# Fitting a nanobody to a helical surface on an SH3 domain-containing protein

How does a binder cover an oily surface that has charges along its edges? Nonpolar side chains need a close fit, while charged groups give up water reluctantly unless a partner replaces it. This is the problem posed by a largely helical site on our target, an SH3 domain-containing protein from a Deltaproteobacteria bacterium. Every structure and every effect on binding described here is predicted by computation, not measured.

Target sequence: MRIIRIAAATTLIGALFSITGCSHKLVGRGGETTVSVFPSKKDFDNVMSMKSQGGAEGMVGGLGETFMARKVVGDTPVKVLSSDSEGDEIQVLQGPDAGLRGYVAKDNVD

Starting nanobody: QVQLVESGGGLVQAGGSLRLSCAASGSIRSAFLTGWYRQAPGKQRELVAAIIIAGITFYADSVKGRFTLSRDNAKNTVYLQMNSLKPEDTAVYYCNVRTYRSYWGQGTQVTVSS

Here is the predicted structure of the unmutated complex.
């Protein structure tokens, strides 16, 4: 699926569409092989706000990302716990980072 | 809410030193960024020095080696030690603390004369 279809196949009986816990994976962007997983949306917002300023503030934002975010390889399966317009709160399902919860940019989840 | 009270500005001769203080009304230990900006007449406000979460420090190139940022978490206070001051350091200096939102002091004037 790489459509967000929840596994529509939970046609068990279903019916009501569930929007939590869908099967997803992390996706690197811009040639990156890893995805930054931030400890919280607040940390994501702070980093992105600073990076958007460019210059010295942009460099400070980049340092913030480097030291705050955990880098998780692309194609890692995740569960989406919640979503908003900028990104998703996820939990890593497999691999060395299994169990990690954090916030990622919207385009880093397929 | 966090309130920031700045002090330590003033007039000083070139080559002299000043220490700016910024006392916060609440804990700044977990702030994303704690630091100082400055704005000289006719110029844009610029970042001077900051402590980022994880304890990493940043200094603008124009102040590296002359300014030292430190934080006293027990007193909820951040300091900017300014040594070897130059006339081009003349500006209003603003304390900034970023948590889930950004807080600013009212600014303190630093004037460096020849």

Numbering runs sequentially along each chain, without an antibody numbering scheme. At the start, the nanobody's CDR1 loop lies against target Asn46, Val47, Met50 and Met68. CDR2 covers target Ala56, Val60, Leu63, Phe67 and Met68, CDR3 reaches target Lys42, Asn46 and Met50, and the framework meets target Glu57.

Every swap is in the binder. Each mutant is built on and compared with the baseline, the best design so far.

## L33F and T99S

What happens with a larger side chain in CDR1 and a smaller one in CDR3?

Result: A predicted loss. Binder Phe33 keeps leucine's contact with target Met50 and adds target Val60. However, binder Thr99 made a backbone hydrogen bond to target Asn46, which Ser99 only grazes. Threonine's branch may help hold the loop in position.

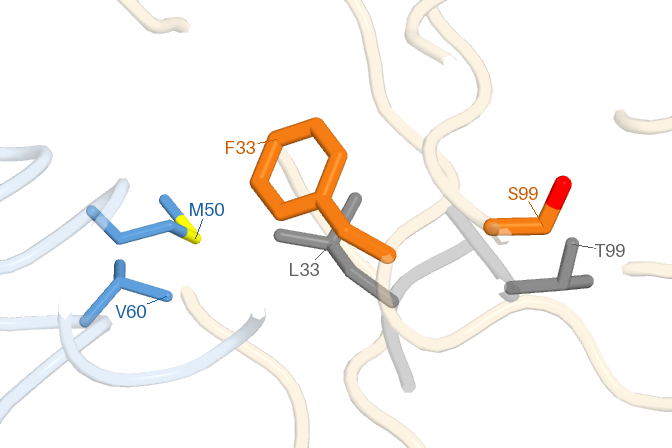
L33F and T99S near target Met50 and Val60, with old side chains gray, new ones orange and target residues blue. Each close-up shows one of several predicted models, with close polar atoms joined by dashes; the discussion ignores those that don't recur across predictions.

## R98W and Y100F

Does a more hydrophobic CDR3 suit this edge of the site?

Result: The mutant underperforms badly in silico, with no reliable binding arrangement. Binder Arg98 lay against target Met50, and binder Tyr100 against target Lys42. A rigid indole may fit poorly where flexible arginine sat, but the swaps cannot be judged separately here.

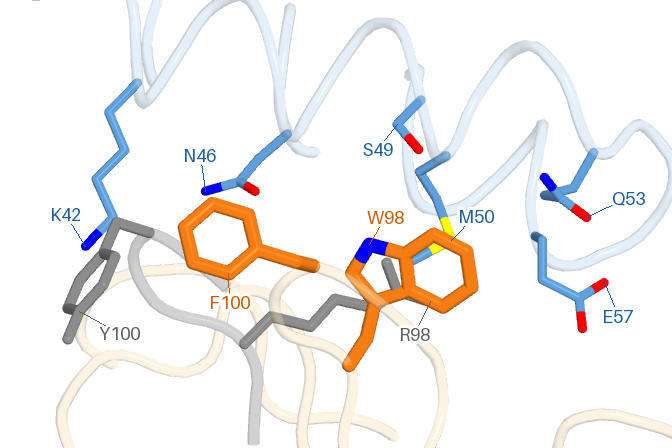
R98W and Y100F near target Lys42, Asn46 and Met50.

## L33K and F58L

Can CDR1 take a charge while CDR2 gives up a ring?

Result: A large predicted loss, and the complex cannot be placed with confidence. Lysine brings charge to where binder Leu33 met target Met50. Leucine offers target Ala56 and Val60 less surface than binder Phe58 did. Either could be costly.

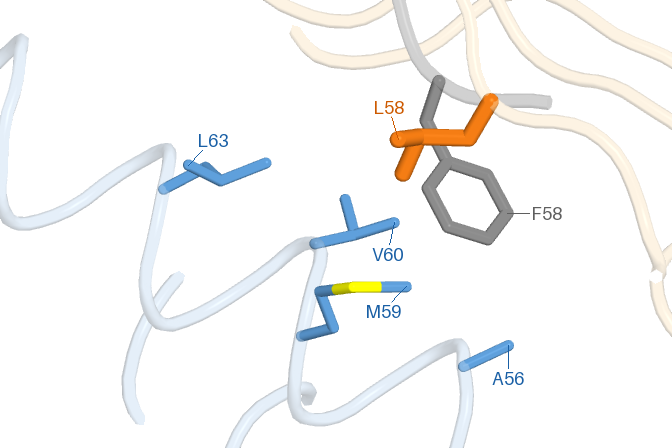
F58L near target Ala56, Met59, Val60 and Leu63.

## S30D and I53N

What do an acid in CDR1 and an amide in CDR2 bring?

Result: This mutant comes out ahead in the prediction, and both swaps enter the baseline. Binder Ser30 had no stable contact, whereas Asp30 forms a backbone hydrogen bond with target Lys42, whose positive charge may also favor a nearby acid. Binder Asn53 retains isoleucine's contact with target Met68, suggesting that this position need not be purely hydrophobic.

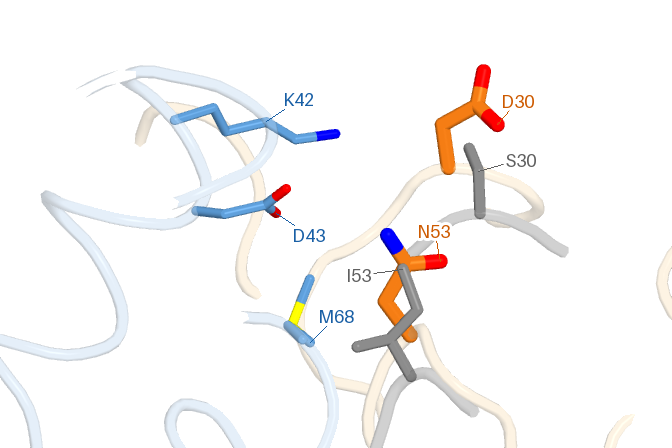
S30D and I53N near target Lys42, Asp43 and Met68.

## L33I and I56G

How about moving a branch in CDR1 and removing a side chain in CDR2?

Result: The pair falls far behind in the prediction, with no dependable pose. Glycine removes the side chain that binder Ile56 rested on target Phe67 and may loosen the loop. Isoleucine also reshapes binder position 33, which lay against target Met50.

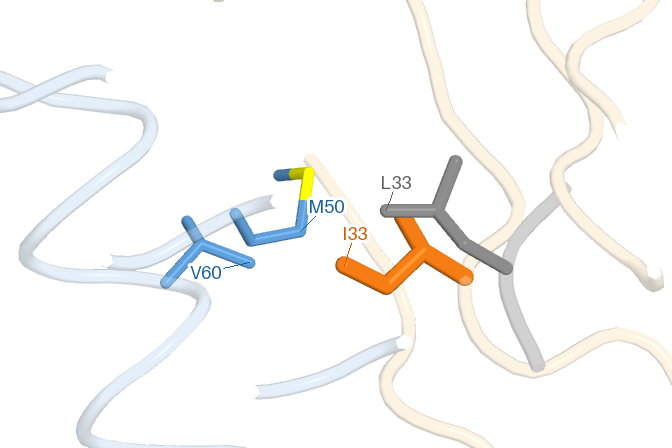
L33I near target Met50 and Val60.

## L33A and N53R

What if position 33 shrinks while position 53 becomes long and positive?

Result: A large predicted gain, and both swaps are carried forward. Binder Arg53 still lies against target Met68 and adds a salt bridge to target Asp43. Arginine's hydrocarbon stem and charged tip suit this pairing of neighbors.

Binder Ala33 gives up leucine's contact with target Met50, yet binder Phe32 gains target Asp43 and Gly64, and binder Ile52 gains target Met68. The smaller residue may let the loops settle differently, although neither swap is tested alone. Binder Asp30 loses its hydrogen bond, and binder Leu47 and Ile52 leave target Val60.

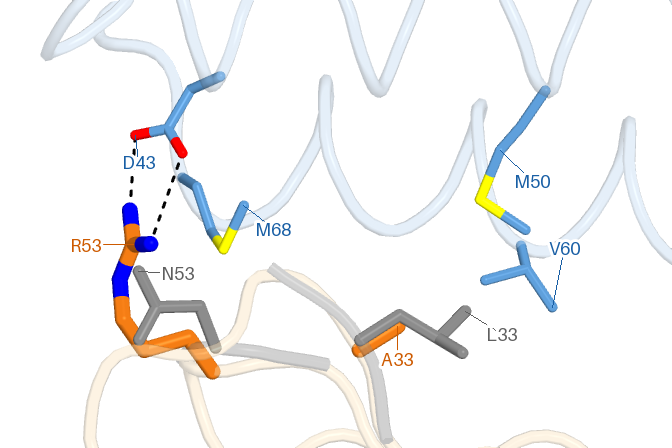
L33A and N53R near target Asp43, Met50, Val60 and Met68.

## A54L and Y100F

What follows from enlarging a CDR2 alanine and removing a CDR3 hydroxyl?

Result: The mutant underperforms in silico. Binder Ala54 touched target Phe67, but Leu54 finds no steady partner, and binder Phe32 and Ile52 lose their recently gained contacts. Binder Phe100 meets target Lys42 as tyrosine did, so the likelier problem is leucine's bulk.

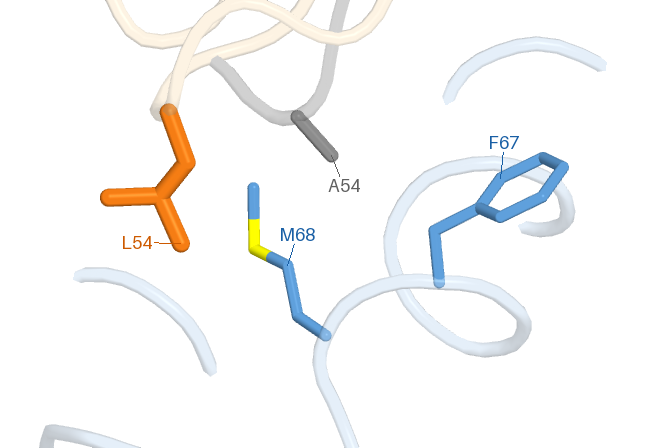
A54L near target Phe67 and Met68.

## R53N and Y100G

Suppose asparagine returns to position 53 while CDR3 loses its Tyr100 ring?

Result: A predicted loss, with a shifted pose. Binder Asn53 keeps target Met68 but lacks the salt bridge to target Asp43. Binder Gly100 trades the ring's contact with target Lys42 for a backbone hydrogen bond to target Asn46. Framework Tyr37 also loses its hydrogen bond to target Glu57.

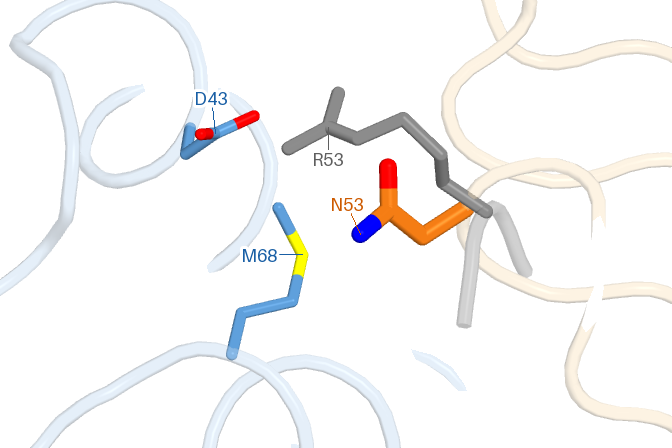
R53N near target Asp43 and Met68.

## R53M and F58G

How does CDR2 fare with an uncharged chain at 53 and glycine at 58?

Result: It comes out far behind in the prediction. Binder Met53 moves to target Phe67, abandoning arginine's partners, Asp43 and Met68. Binder Phe58 covered target Ala56, Met59 and Val60, while Gly58 merely brushes Val60. A new salt bridge from binder Arg98 to target Glu57 apparently cannot compensate.

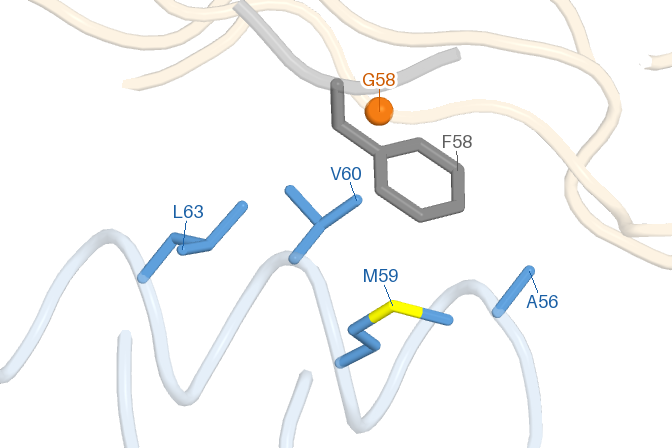
F58G near target Ala56, Met59, Val60 and Leu63.

## F32L and R53Q

Can leucine stand in for a CDR1 ring, and glutamine for a CDR2 arginine?

Result: A large predicted loss leaves no trustworthy pose. Binder Phe32 spanned target Asp43, Asn46, Val47, Met50, Gly64 and Met68, a spread that leucine may not match. Neutral glutamine cannot reproduce the salt bridge from binder Arg53 to target Asp43.

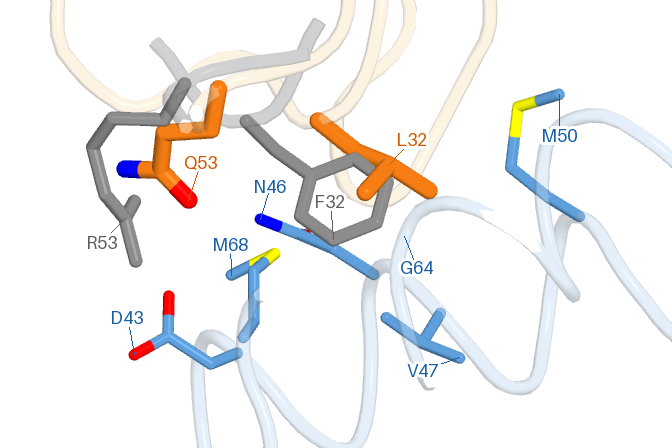
F32L and R53Q near target Asp43, Val47, Met50 and Met68.

## F32N and Y100W

What about a small amide in CDR1 with a larger ring in CDR3?

Result: This mutant underperforms severely in silico, and its placement is uncertain. Asparagine removes binder Phe32's broad nonpolar face, while tryptophan adds bulk where binder Tyr100 met target Lys42. Without a credible structure, the cause stays open.

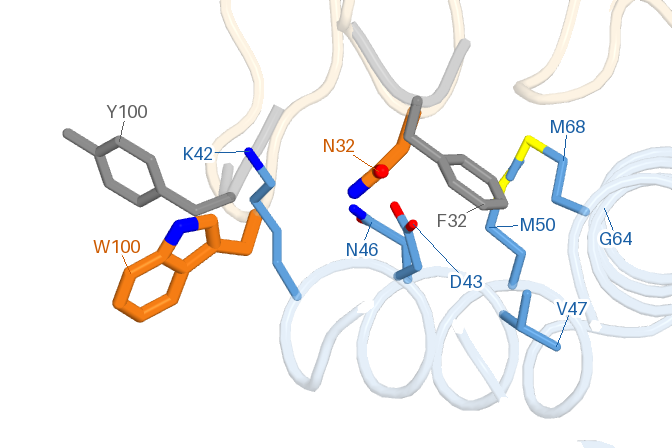
F32N and Y100W, laid onto the baseline pose, near target Lys42, Asn46 and Met50.

## R53Y and F58W

Do big aromatic side chains suit these CDR2 positions?

Result: The prediction puts them far behind. Binder Tyr53 keeps target Met68 but loses the bridge to target Asp43. Binder Trp58 retains target Ala56 and Val60, exchanging Met59 for Leu63. Binder Phe32 also slips off target Asp43 and Gly64, suggesting a disturbed fit beyond the swapped residues.

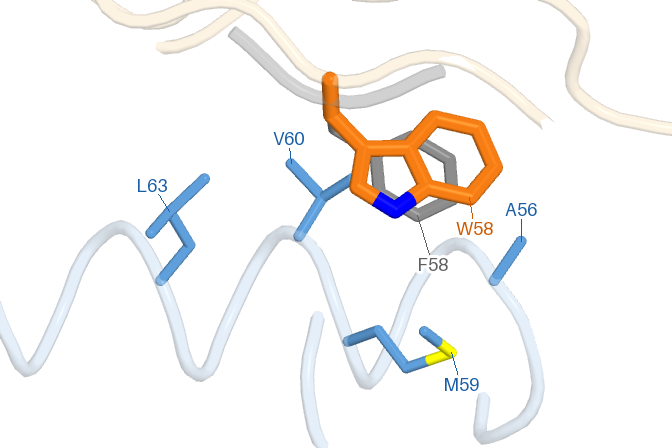
F58W near target Ala56, Met59, Val60 and Leu63.

## F32T and A50M

What happens with threonine in CDR1 and methionine in CDR2?

Result: The prediction is about level, so the baseline stays. Binder Thr32 loses the ring's contacts with target Val47, Met50 and Gly64 but hydrogen-bonds to target Asp43 and Asn46. Methionine at binder position 50 touches target Val60, as alanine did. Binder Asp30 regains its bond to target Lys42, though binder Arg53 now sits near that like charge. Polar gains may offset lost packing.

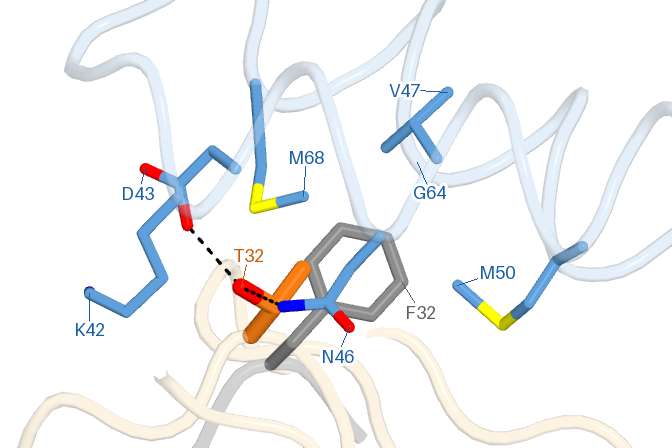
F32T near target Asp43, Asn46, Val47, Met50 and Met68.

## R53I and Y100R

Can CDR2 give up an arginine if CDR3 acquires one?

Result: A large predicted loss. Binder Ile53 touches target Met68 but cannot pair with target Asp43. Binder Arg100 has no lasting contact where tyrosine met target Lys42, perhaps because the two positive charges repel.

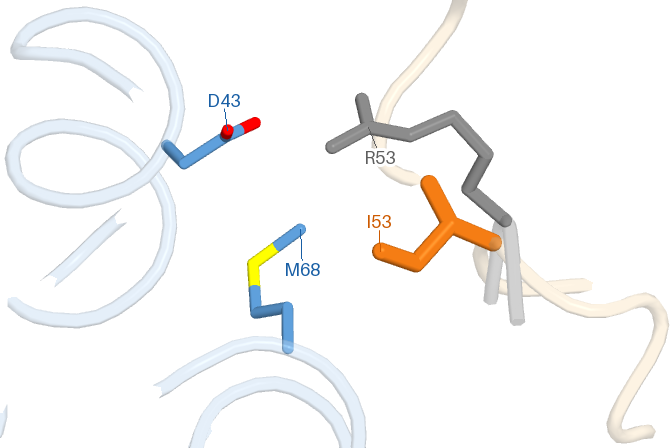
R53I near target Asp43 and Met68.

## I56T and Y100F

What if CDR2 gains a hydroxyl and CDR3 loses one?

Result: There is essentially no predicted change, and the baseline stands. Binder Thr56, branched like isoleucine, keeps target Leu63 and Phe67. Binder Phe100 keeps target Lys42, suggesting that the ring matters more than tyrosine's hydroxyl.

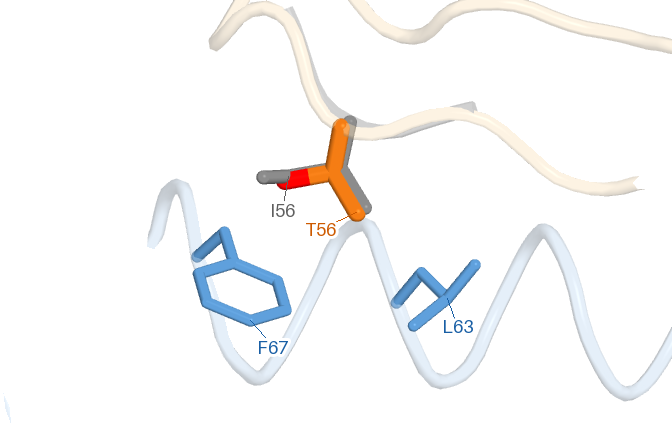
I56T near target Leu63 and Phe67.

## I52T and A54V

How does CDR2 respond to threonine at 52 and valine at 54?

Result: The mutant lands far behind in the prediction, with no convincing pose. Threonine brings polarity to where binder Ile52 met target Leu63 and Met68. Valine, like leucine earlier, may be too large where binder Ala54 faces target Phe67.

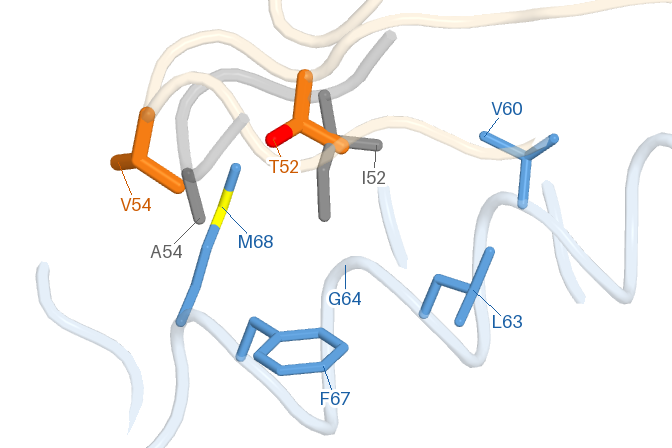
I52T and A54V near target Leu63, Phe67 and Met68.

## A50F and R98M

What comes of a new ring in CDR2 and an uncharged chain in CDR3?

Result: The pair underperforms heavily in silico, and no pose is secure. Phenylalanine may crowd target Val60, which binder Ala50 touched, even though flexible methionine was tolerated there. Methionine at 98 lacks the polar tip available to binder Arg98, which hydrogen-bonded to target Asn46 while lying against target Met50.

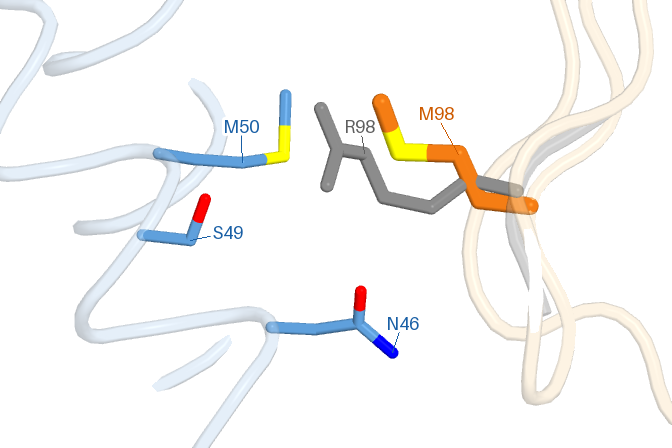
R98M, laid onto the baseline pose, near target Asn46, Ser49 and Met50.

## What this target wants from a binder

The best design carries S30D, L33A and I53R, the last reached through asparagine. It comes out far ahead of the start in the prediction, with a confidently modelled interface.

Final nanobody: QVQLVESGGGLVQAGGSLRLSCAASGSIRDAFATGWYRQAPGKQRELVAAIIRAGITFYADSVKGRFTLSRDNAKNTVYLQMNSLKPEDTAVYYCNVRTYRSYWGQGTQVTVSS

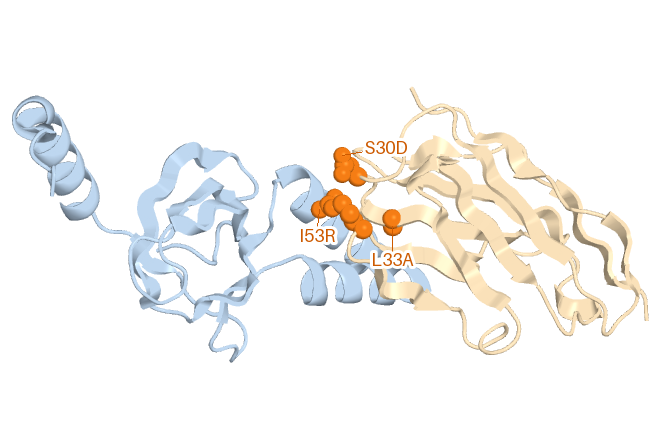
The final complex, with the target pale blue, the binder pale orange and side chains that differ from the start as orange spheres.

The predictions favor nonpolar cover with matched polar groups at its edges. In CDR2, that means Ile52 against target Leu63 and Met68, a branched residue at 56 against target Leu63 and Phe67, and Phe58 over target Ala56, Met59 and Val60. Binder Arg53 joins both kinds of chemistry, lying on target Met68 while pairing with target Asp43.

In CDR1, they favor alanine at 33 and a broad ring at 32, although a hydrogen-bonding threonine at 32 holds level alongside A50M. Binder Asp30 remains, but without a steady contact. At the edges, binder Arg98 and the Thr99 backbone hydrogen-bond to target Asn46, a ring at binder position 100 meets target Lys42, and framework Tyr37 hydrogen-bonds to target Glu57.

Because swaps come in pairs, the warnings are inferences. The predictions argue against extra bulk at binder positions 33 and 54, a ring at 50, glycine at 56 or 58, positive charge facing target Lys42, and replacing binder Arg98 or Arg53 with an uncharged residue.